# Shaping a nanobody against flagellar FliJ

The target is the flagellar protein FliJ from Leptospirillum ferriphilum: MDGARLEALRKFRLWQQKKAEEGLAQSRQELDMARKRLSDAITGREHGLDALEQEPDSLAWKELCYDYLACQEQRMTDALRQLSASEDVFRDQHRHWMDARNEVEKMDVLIEKDRKIRSGIASYREERRMEDLHSRNAGQGKHT

The starting binder is a 112-residue nanobody: EVQLVESGGGLVQAGGSLRLSCVASGIFFSSAFLAWYRQPPGNERDWVATILKTSRVEADSVKGRFTVSRDNAKNTLYLQMNSLEPEDTATYYCWDVNERIWGQGTLVTVSS

Predicted structure:
Amino acid sequence: MDGARLEALRKFRLWQQKKAEEGLAQSRQELDMARKRLSDAITGREHGLDALEQEPDSLAWKELCYDYLACQEQRMTDALRQLSASEDVFRDQHRHWMDARNEVEKMDVLIEKDRKIRSGIASYREERRMEDLHSRNAGQGKHT
Amino acid sequence: EVQLVESGGGLVQAGGSLRLSCVASGIFFSSAFLAWYRQPPGNERDWVATILKTSRVEADSVKGRFTVSRDNAKNTLYLQMNSLEPEDTATYYCWDVNERIWGQGTLVTVSS
């Protein structure tokens, strides 16, 4: 495979890696959002538990606090489900990114091997050219 | 960032009415647990009314005279105060249970 075709393939693999990076970044953002929603629900539950003590003589206040806590428990359940799904997507996107990166690394190895082979051929051809020139010059120097 | 801004306070004659507003920003208002408190001059804050979703309760001291409500489309909590008495003179505060944040307060003065 010639060097121009190897470079074209490398550019394509780099484009694939860039697309995989975009997908990974999006999945990380979704994961971070899921983590934040869970954290907010946990904090809200803690604040609701504290609120139960603010109006100790009010049954109506306590009933509203229990309704609030029930809402926070549901939010926690939903957030855990979303977090699990977002973790799965992130894991898959990370694998896709690693595969794309590995394909670029493979191309870099092939390009370096090709460069070394071509450099060696050029050096060999230059050595033969110089040997031919020294042979001809040595013959002329004797004529003389 | 959560912010609560009260308005609607002022000077009113005994027996009069006022409607206080608390505009909230930076929260999911429809599930917010919001309350009105008041602080009479030189005294501690006292609970007035609270609301969660559609459920509401007013303190015994204002029951029948004050009504808490909210408009989720406008992110606004209301306190309708009727049959005001001089004892209702206070700075009225909006409070968010979840965020544990107070508004700046709005002063209500009821003259006899």

The site spans two FliJ helices and the loop between them. Initially, the binder's F33, T50, L52 and V57 cover a largely hydrophobic patch around the target's W61, L64 and Y68. Framework residues Y37 and W47 meet the loop, while CDR3 reaches the target's H47. Numbering is sequential along each chain and follows no antibody scheme.

All structures and binding changes here are computational predictions, not laboratory observations. Each variant is built on, and compared with, the best design so far, called the template.

## L52V+V57A+R100K

Does this variant at least match the starting design? Yes, it is predicted to surpass it and becomes the template.

In CDR2, the smaller V52 keeps the target's L64 and Y68 but leaves D67, and A57 still rests on A60 and L64. In CDR3, R100 lay against the target's H47, whereas K100 forms a salt bridge with D50. The pose shifts, bringing the binder's K53 near the target's like-charged R75. Both the trimming and the salt bridge may help, but their effects cannot be separated.

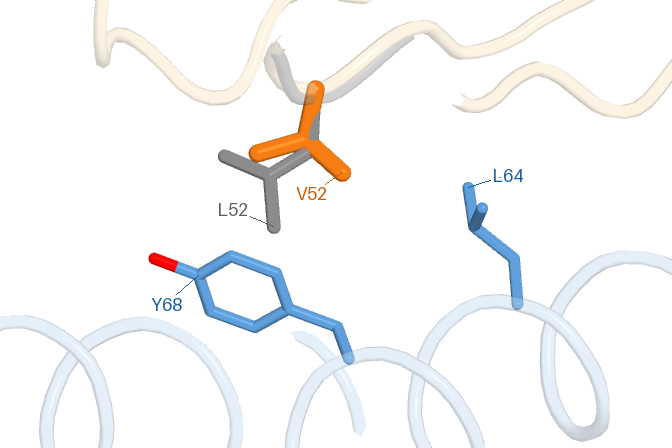
L52V beside target L64 and Y68, with the old binder laid onto the new pose, the old side chain gray, the new one orange and target residues blue. Only one of the repeated predictions is pictured each time, with dashes for its possible hydrogen bonds; some don't hold up in repeat predictions, and the text doesn't count them.

## F33Y+A35L+R56S

Do these mutations reduce affinity? Yes, predicted affinity falls sharply, and no reliable pose emerges.

In the template, F33 of CDR1 lies against the target's G48, A51 and Y68, while A35 grazes W61 and R56 grazes L64. An added hydroxyl at 33 or extra bulk at 35 could crowd this face, though no single mutation can be blamed.

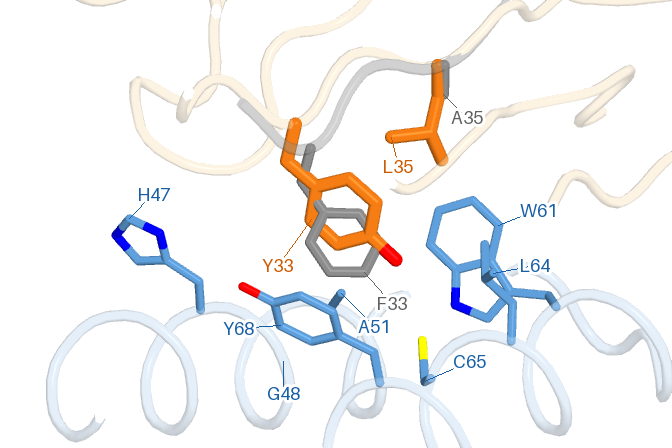
F33Y+A35L laid onto the template's pose, near target G48, A51, W61 and Y68.

## A57N

True or false: A57N boosts affinity? False; predicted affinity drops steeply.

The binder's A57 sets its methyl group against the target's A60 and L64. Asparagine is larger and polar, probably a poor match for this snug, nonpolar spot, and the complex can no longer be modelled with confidence.

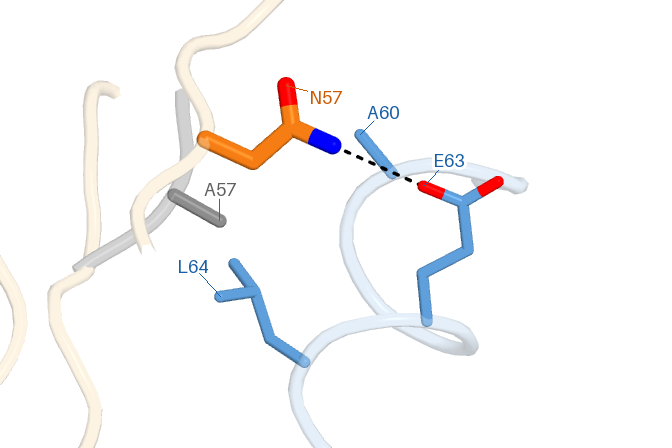
A57N beside target A60, E63 and L64.

## F33W+V97S+N98K

Does binding drop with this trio? Yes, it is predicted to drop heavily, with no dependable pose.

Tryptophan enlarges the ring at 33. In CDR3, serine replaces a valine that touches the target's A51 and W61, and lysine replaces an asparagine that hydrogen-bonds to the backbone of H47. Any of these could upset the fit.

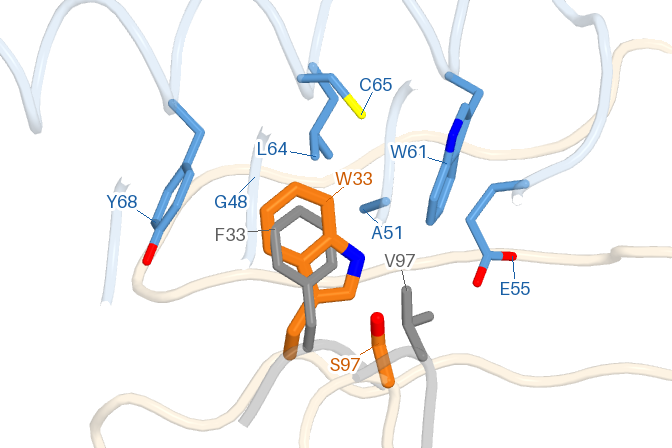
F33W+V97S near target G48, A51, W61 and Y68.

## F33R+T50E

Would this variant lose its grip on FliJ? Yes, its modelled grip loosens drastically, leaving its placement uncertain.

The binder's T50, in CDR2, sits on the target's W61 and L64, and F33 covers the neighbouring surface. Both mutations put charges on mostly nonpolar ground, where shedding water is likely to be costly.

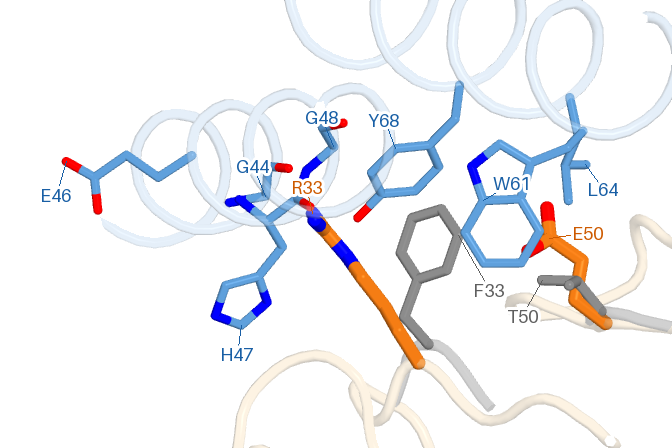
F33R+T50E laid onto the template's pose, near target H47, W61, L64 and Y68.

## F33R

What is the impact of F33R alone? Strongly negative, the prediction says, again without a credible pose.

This isolates position 33: arginine is damaging even with T50 intact. A flexible, charged side chain apparently cannot replace a flat ring against the target's G48, A51 and Y68.

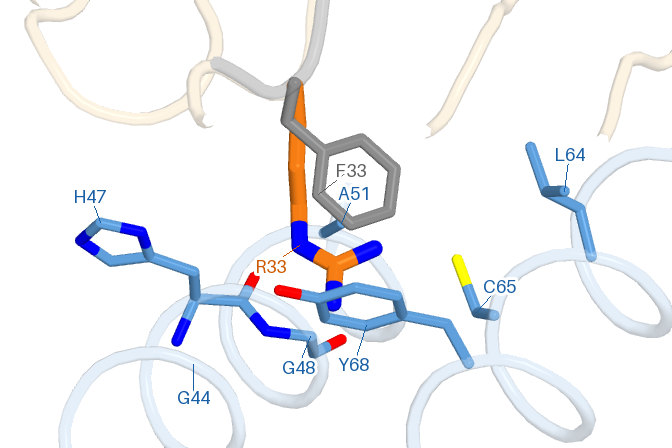
F33R laid onto the template's pose, near target G48, A51 and Y68.

## R56K+A57P+N98E

Does this variant measure up to the template? No, it is predicted to fall far short and finds no convincing pose.

Lysine keeps the charge at 56, but proline constrains the binder's backbone beside the target's A60 and L64. Glutamate at 98 cannot donate asparagine's hydrogen bond to H47 and may be repelled by the target's D50. The culprit remains unclear.

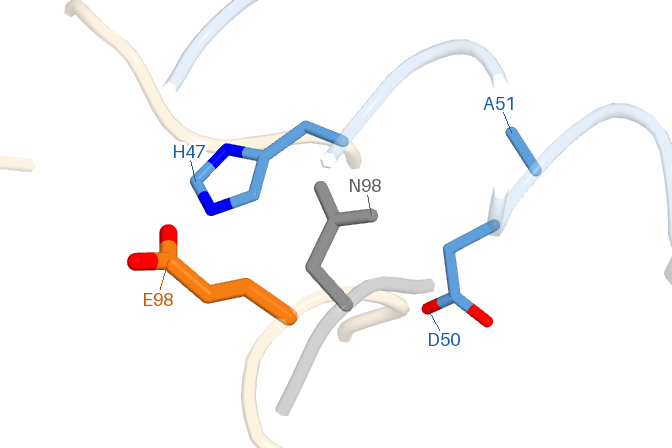
N98E laid onto the template's pose, near target H47, D50 and A51.

## R56T

Does R56T lower affinity? No, computed affinity rises, and this variant is the new template.

Both arginine and threonine only brush the target's L64, so local contacts do not explain the gain. The new contacts appear in CDR1: F29 now leans on the target's H47, and S31 hydrogen-bonds to it through both backbone and side chain. The mutation may act indirectly on how the binder settles.

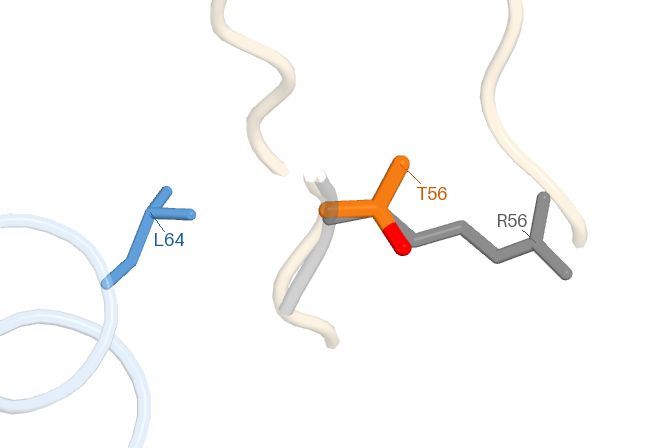
R56T beside target L64.

## F29I+S31L

True or false: this pair strengthens binding? False; predicted binding is much weaker, and the pose becomes unreliable.

Both CDR1 residues contact the target's H47 in the template. Isoleucine removes the aromatic ring at 29, while leucine removes the hydroxyl at 31 and adds bulk. Losing serine's hydrogen bond is a plausible cause, though it is not tested alone.

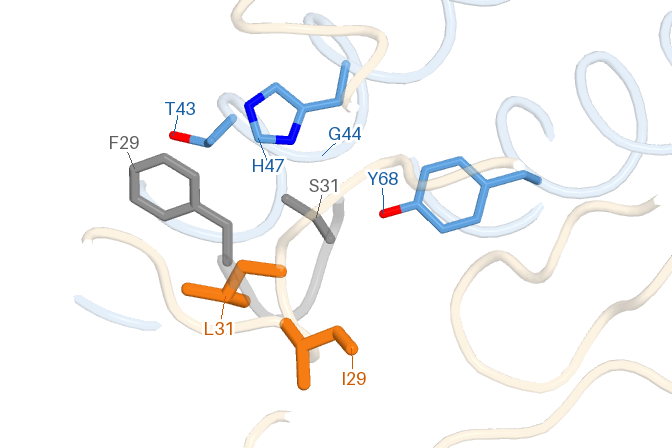
F29I+S31L laid onto the template's pose, near target T43, G44, H47 and Y68.

## F33Y+A57L

Does binding decline here? Yes, the predicted decline is large, and no trustworthy pose remains.

The binder's F33 now nestles among the target's H47, G48, A51, L64 and Y68, perhaps leaving no room for a hydroxyl. Leucine also asks for more space than alanine against A60 and L64. Either could be responsible.

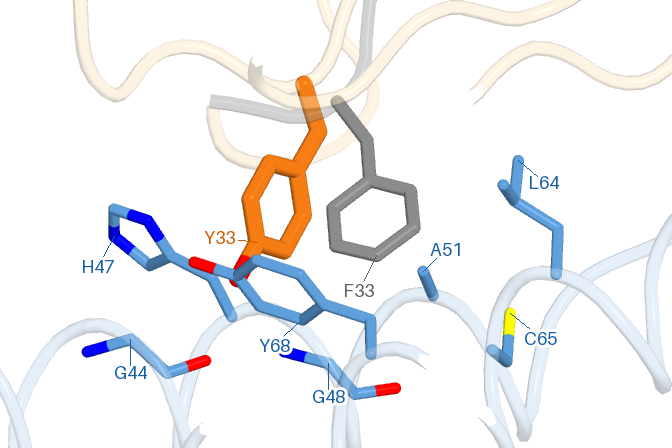
F33Y laid onto the template's pose, near target H47, G48, A51, L64 and Y68.

## S31T+V97A+N98G

Would these mutations loosen the binder's hold? Yes, the modelled hold is far looser, and the pose shifts.

T31 gives up serine's hydrogen bonds to the target's H47 and only skims Y68, C71, Q72 and R75. A97 loses valine's packing on W61 and its backbone bond to Q54. G98 manages a backbone bond to H47 but loses asparagine's bond to D50. With F29 and F33 also leaving H47, weaker anchoring on that helix is a likely explanation.

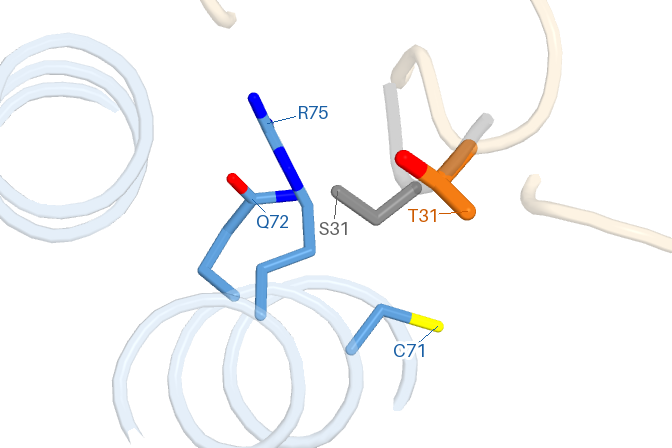
S31T near target C71, Q72 and R75, with the old binder laid onto the new pose.

## A57I

How does A57I affect binding? Very unfavorably, according to the prediction, which yields no secure pose.

Isoleucine is nonpolar, like the target's A60 and L64, yet it fares as poorly as asparagine. Size therefore seems to matter at this binder position. Valine fitted in the starting pose, but the present arrangement appears to leave little room beyond alanine.

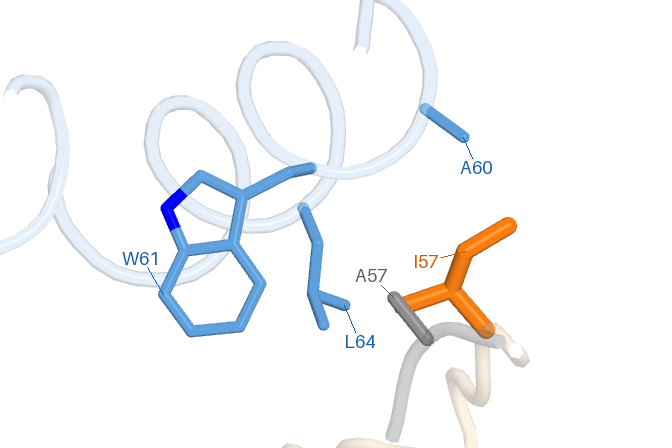
A57I beside target A60, W61 and L64.

## F29Y+F33Q

Is this variant at least as good as the template? No, it is expected to bind far less well, and its pose is unresolved.

Tyrosine adds a hydroxyl to the binder ring touching the target's H47. Glutamine replaces the ring at 33 with a polar amide. Given the F33R result, that loss is the likelier cause, but the pairing leaves doubt.

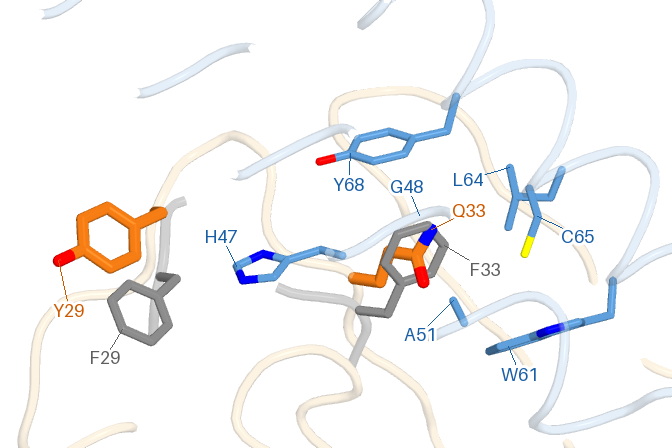
F29Y+F33Q near target H47, G48, A51, L64 and Y68.

## S31R+T50P

Do these mutations cost affinity? Yes, predicted affinity decreases.

R31 trades serine's hydrogen bonds with the target's H47 for a salt bridge with D40, but also approaches the positive R75. P50 keeps threonine's contacts with W61 and L64. The binder's F29 and F33 both lose H47, so the new salt bridge seems insufficient to cover the losses.

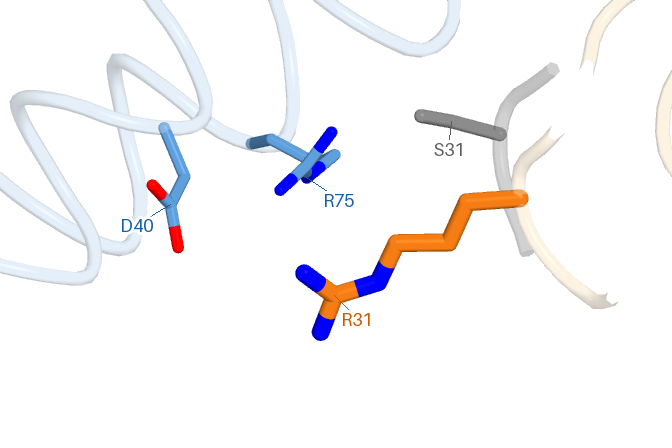
S31R near target D40 and R75, with the old binder laid onto the new pose.

## A32Y+K100N

True or false: this combination raises affinity? False; computed affinity goes down.

In CDR1, A32 only grazes the target's H47, and Y32 finds no lasting contact. N100 rests on H47 but lacks lysine's salt bridge to D50. The pose shifts and the binder's S31 loses its bonds to H47. This fits a useful role for K100, although the tyrosine may contribute to the decline.

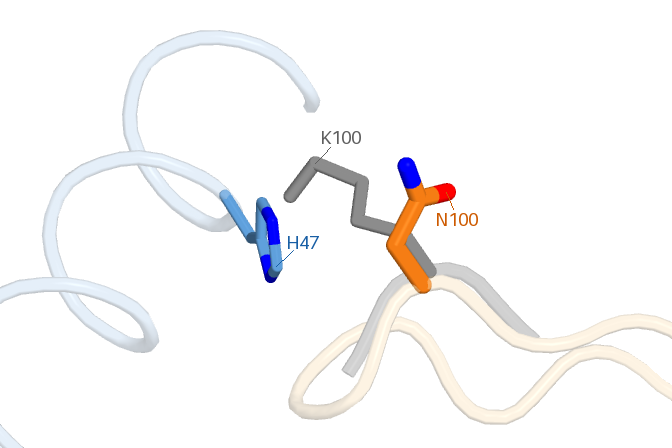
K100N beside target H47, with the old binder laid onto the new pose.

## F29A+K53E

Does binding fall with this pair? No, it is predicted to climb, and the variant takes over as template.

In CDR2, K53 lay on the target's Y68, close to the like-charged R75. E53 keeps that packing, adds a hydrogen bond to Y68 and forms a salt bridge with R75. A29 retains only a slight touch on H47, while the binder's A35 gains contact with W61 and Y37 bonds to E55. Turning repulsion into attraction is an appealing explanation, though neither mutation is tested alone.

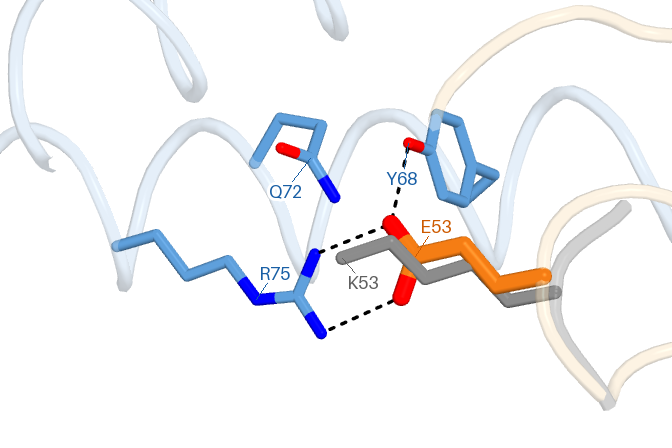
K53E beside target Y68, Q72 and R75.

## W95T

Would W95T weaken the grip? No, the modelled grip stays about the same, and the template is kept.

By now the binder's W95, in CDR3, makes only glancing contact with the target's Q54. Threonine makes no steady contact, while the binder's Y37 picks up a hydrogen bond to Q54. The large ring appears to contribute little in this pose.

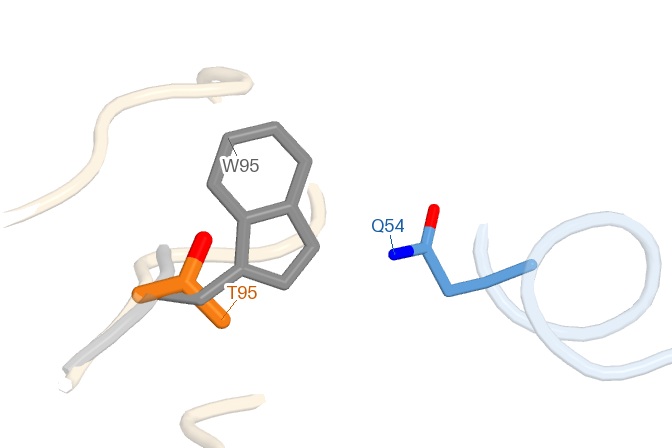
W95T beside target Q54.

## S31G+F33I+V52L

What do these mutations do to binding? Their predicted effect is strongly negative.

G31 loses serine's hydrogen bonds to the target's H47. Where F33 spans H47, G48, A51, L64, C65 and Y68, I33 reaches only H47. L52 touches L64 and Y68 as valine does, but the binder's E53 loses its bond to Y68. The CDR1 losses probably matter most, suggesting that hydrophobicity alone is not enough at 33.

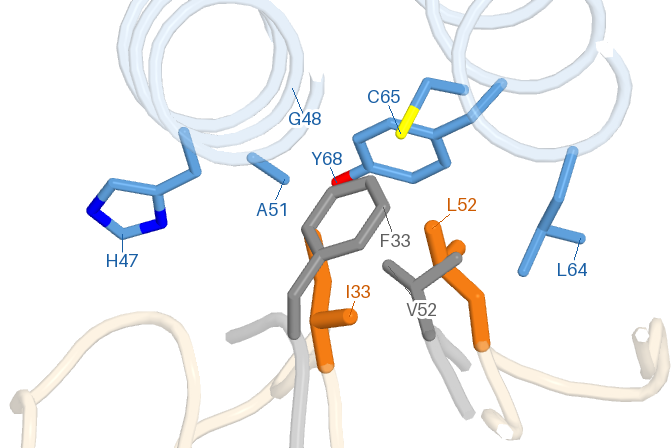
F33I+V52L near target H47, G48, A51, L64, C65 and Y68.

## The resulting design

The best design carries F29A+L52V+K53E+R56T+V57A+R100K. It is predicted to bind far better than the start, with a confidently modelled interface.

Its sequence is: EVQLVESGGGLVQAGGSLRLSCVASGIFASSAFLAWYRQPPGNERDWVATIVETSTAEADSVKGRFTVSRDNAKNTLYLQMNSLEPEDTATYYCWDVNEKIWGQGTLVTVSS

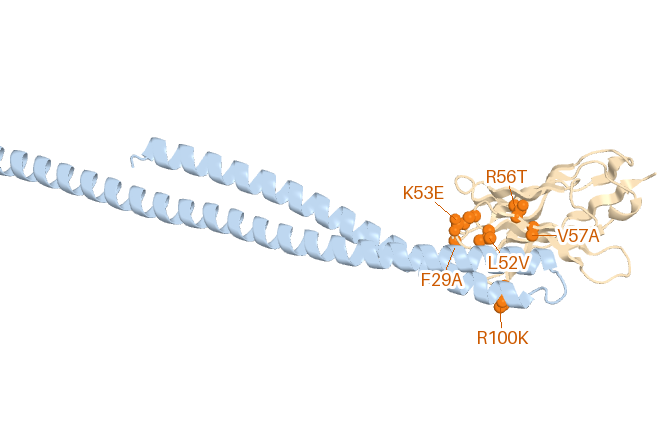
The whole final complex, with the target pale blue, the binder pale orange and side chains that differ from the start as orange spheres.

## What this target wants

The predictions favor a close-fitting nonpolar center. The binder's F33 bridges both FliJ helices, and every variant replacing it fares much worse, although only arginine is tested alone. Compact A35, T50, V52 and A57, together with V97 and framework W47, cover the target's A60, W61, L64 and Y68. Alanine is preferred at 57, while a short threonine improves on arginine at 56.

Around that center, the predictions favor matched polar partners: the binder's S31 and N98 hydrogen-bonding to the target's H47, Y37 to E55, acidic E53 facing R75, and basic K100 facing D50. Support for these comes from contacts and combined mutations. The binder's rings at 29 and 95 appear dispensable.

The changes to avoid, by these predictions, are charge on the nonpolar center, extra bulk at 57, positive side chains near the target's R75, and mutations that give up the hydrogen bonds to H47.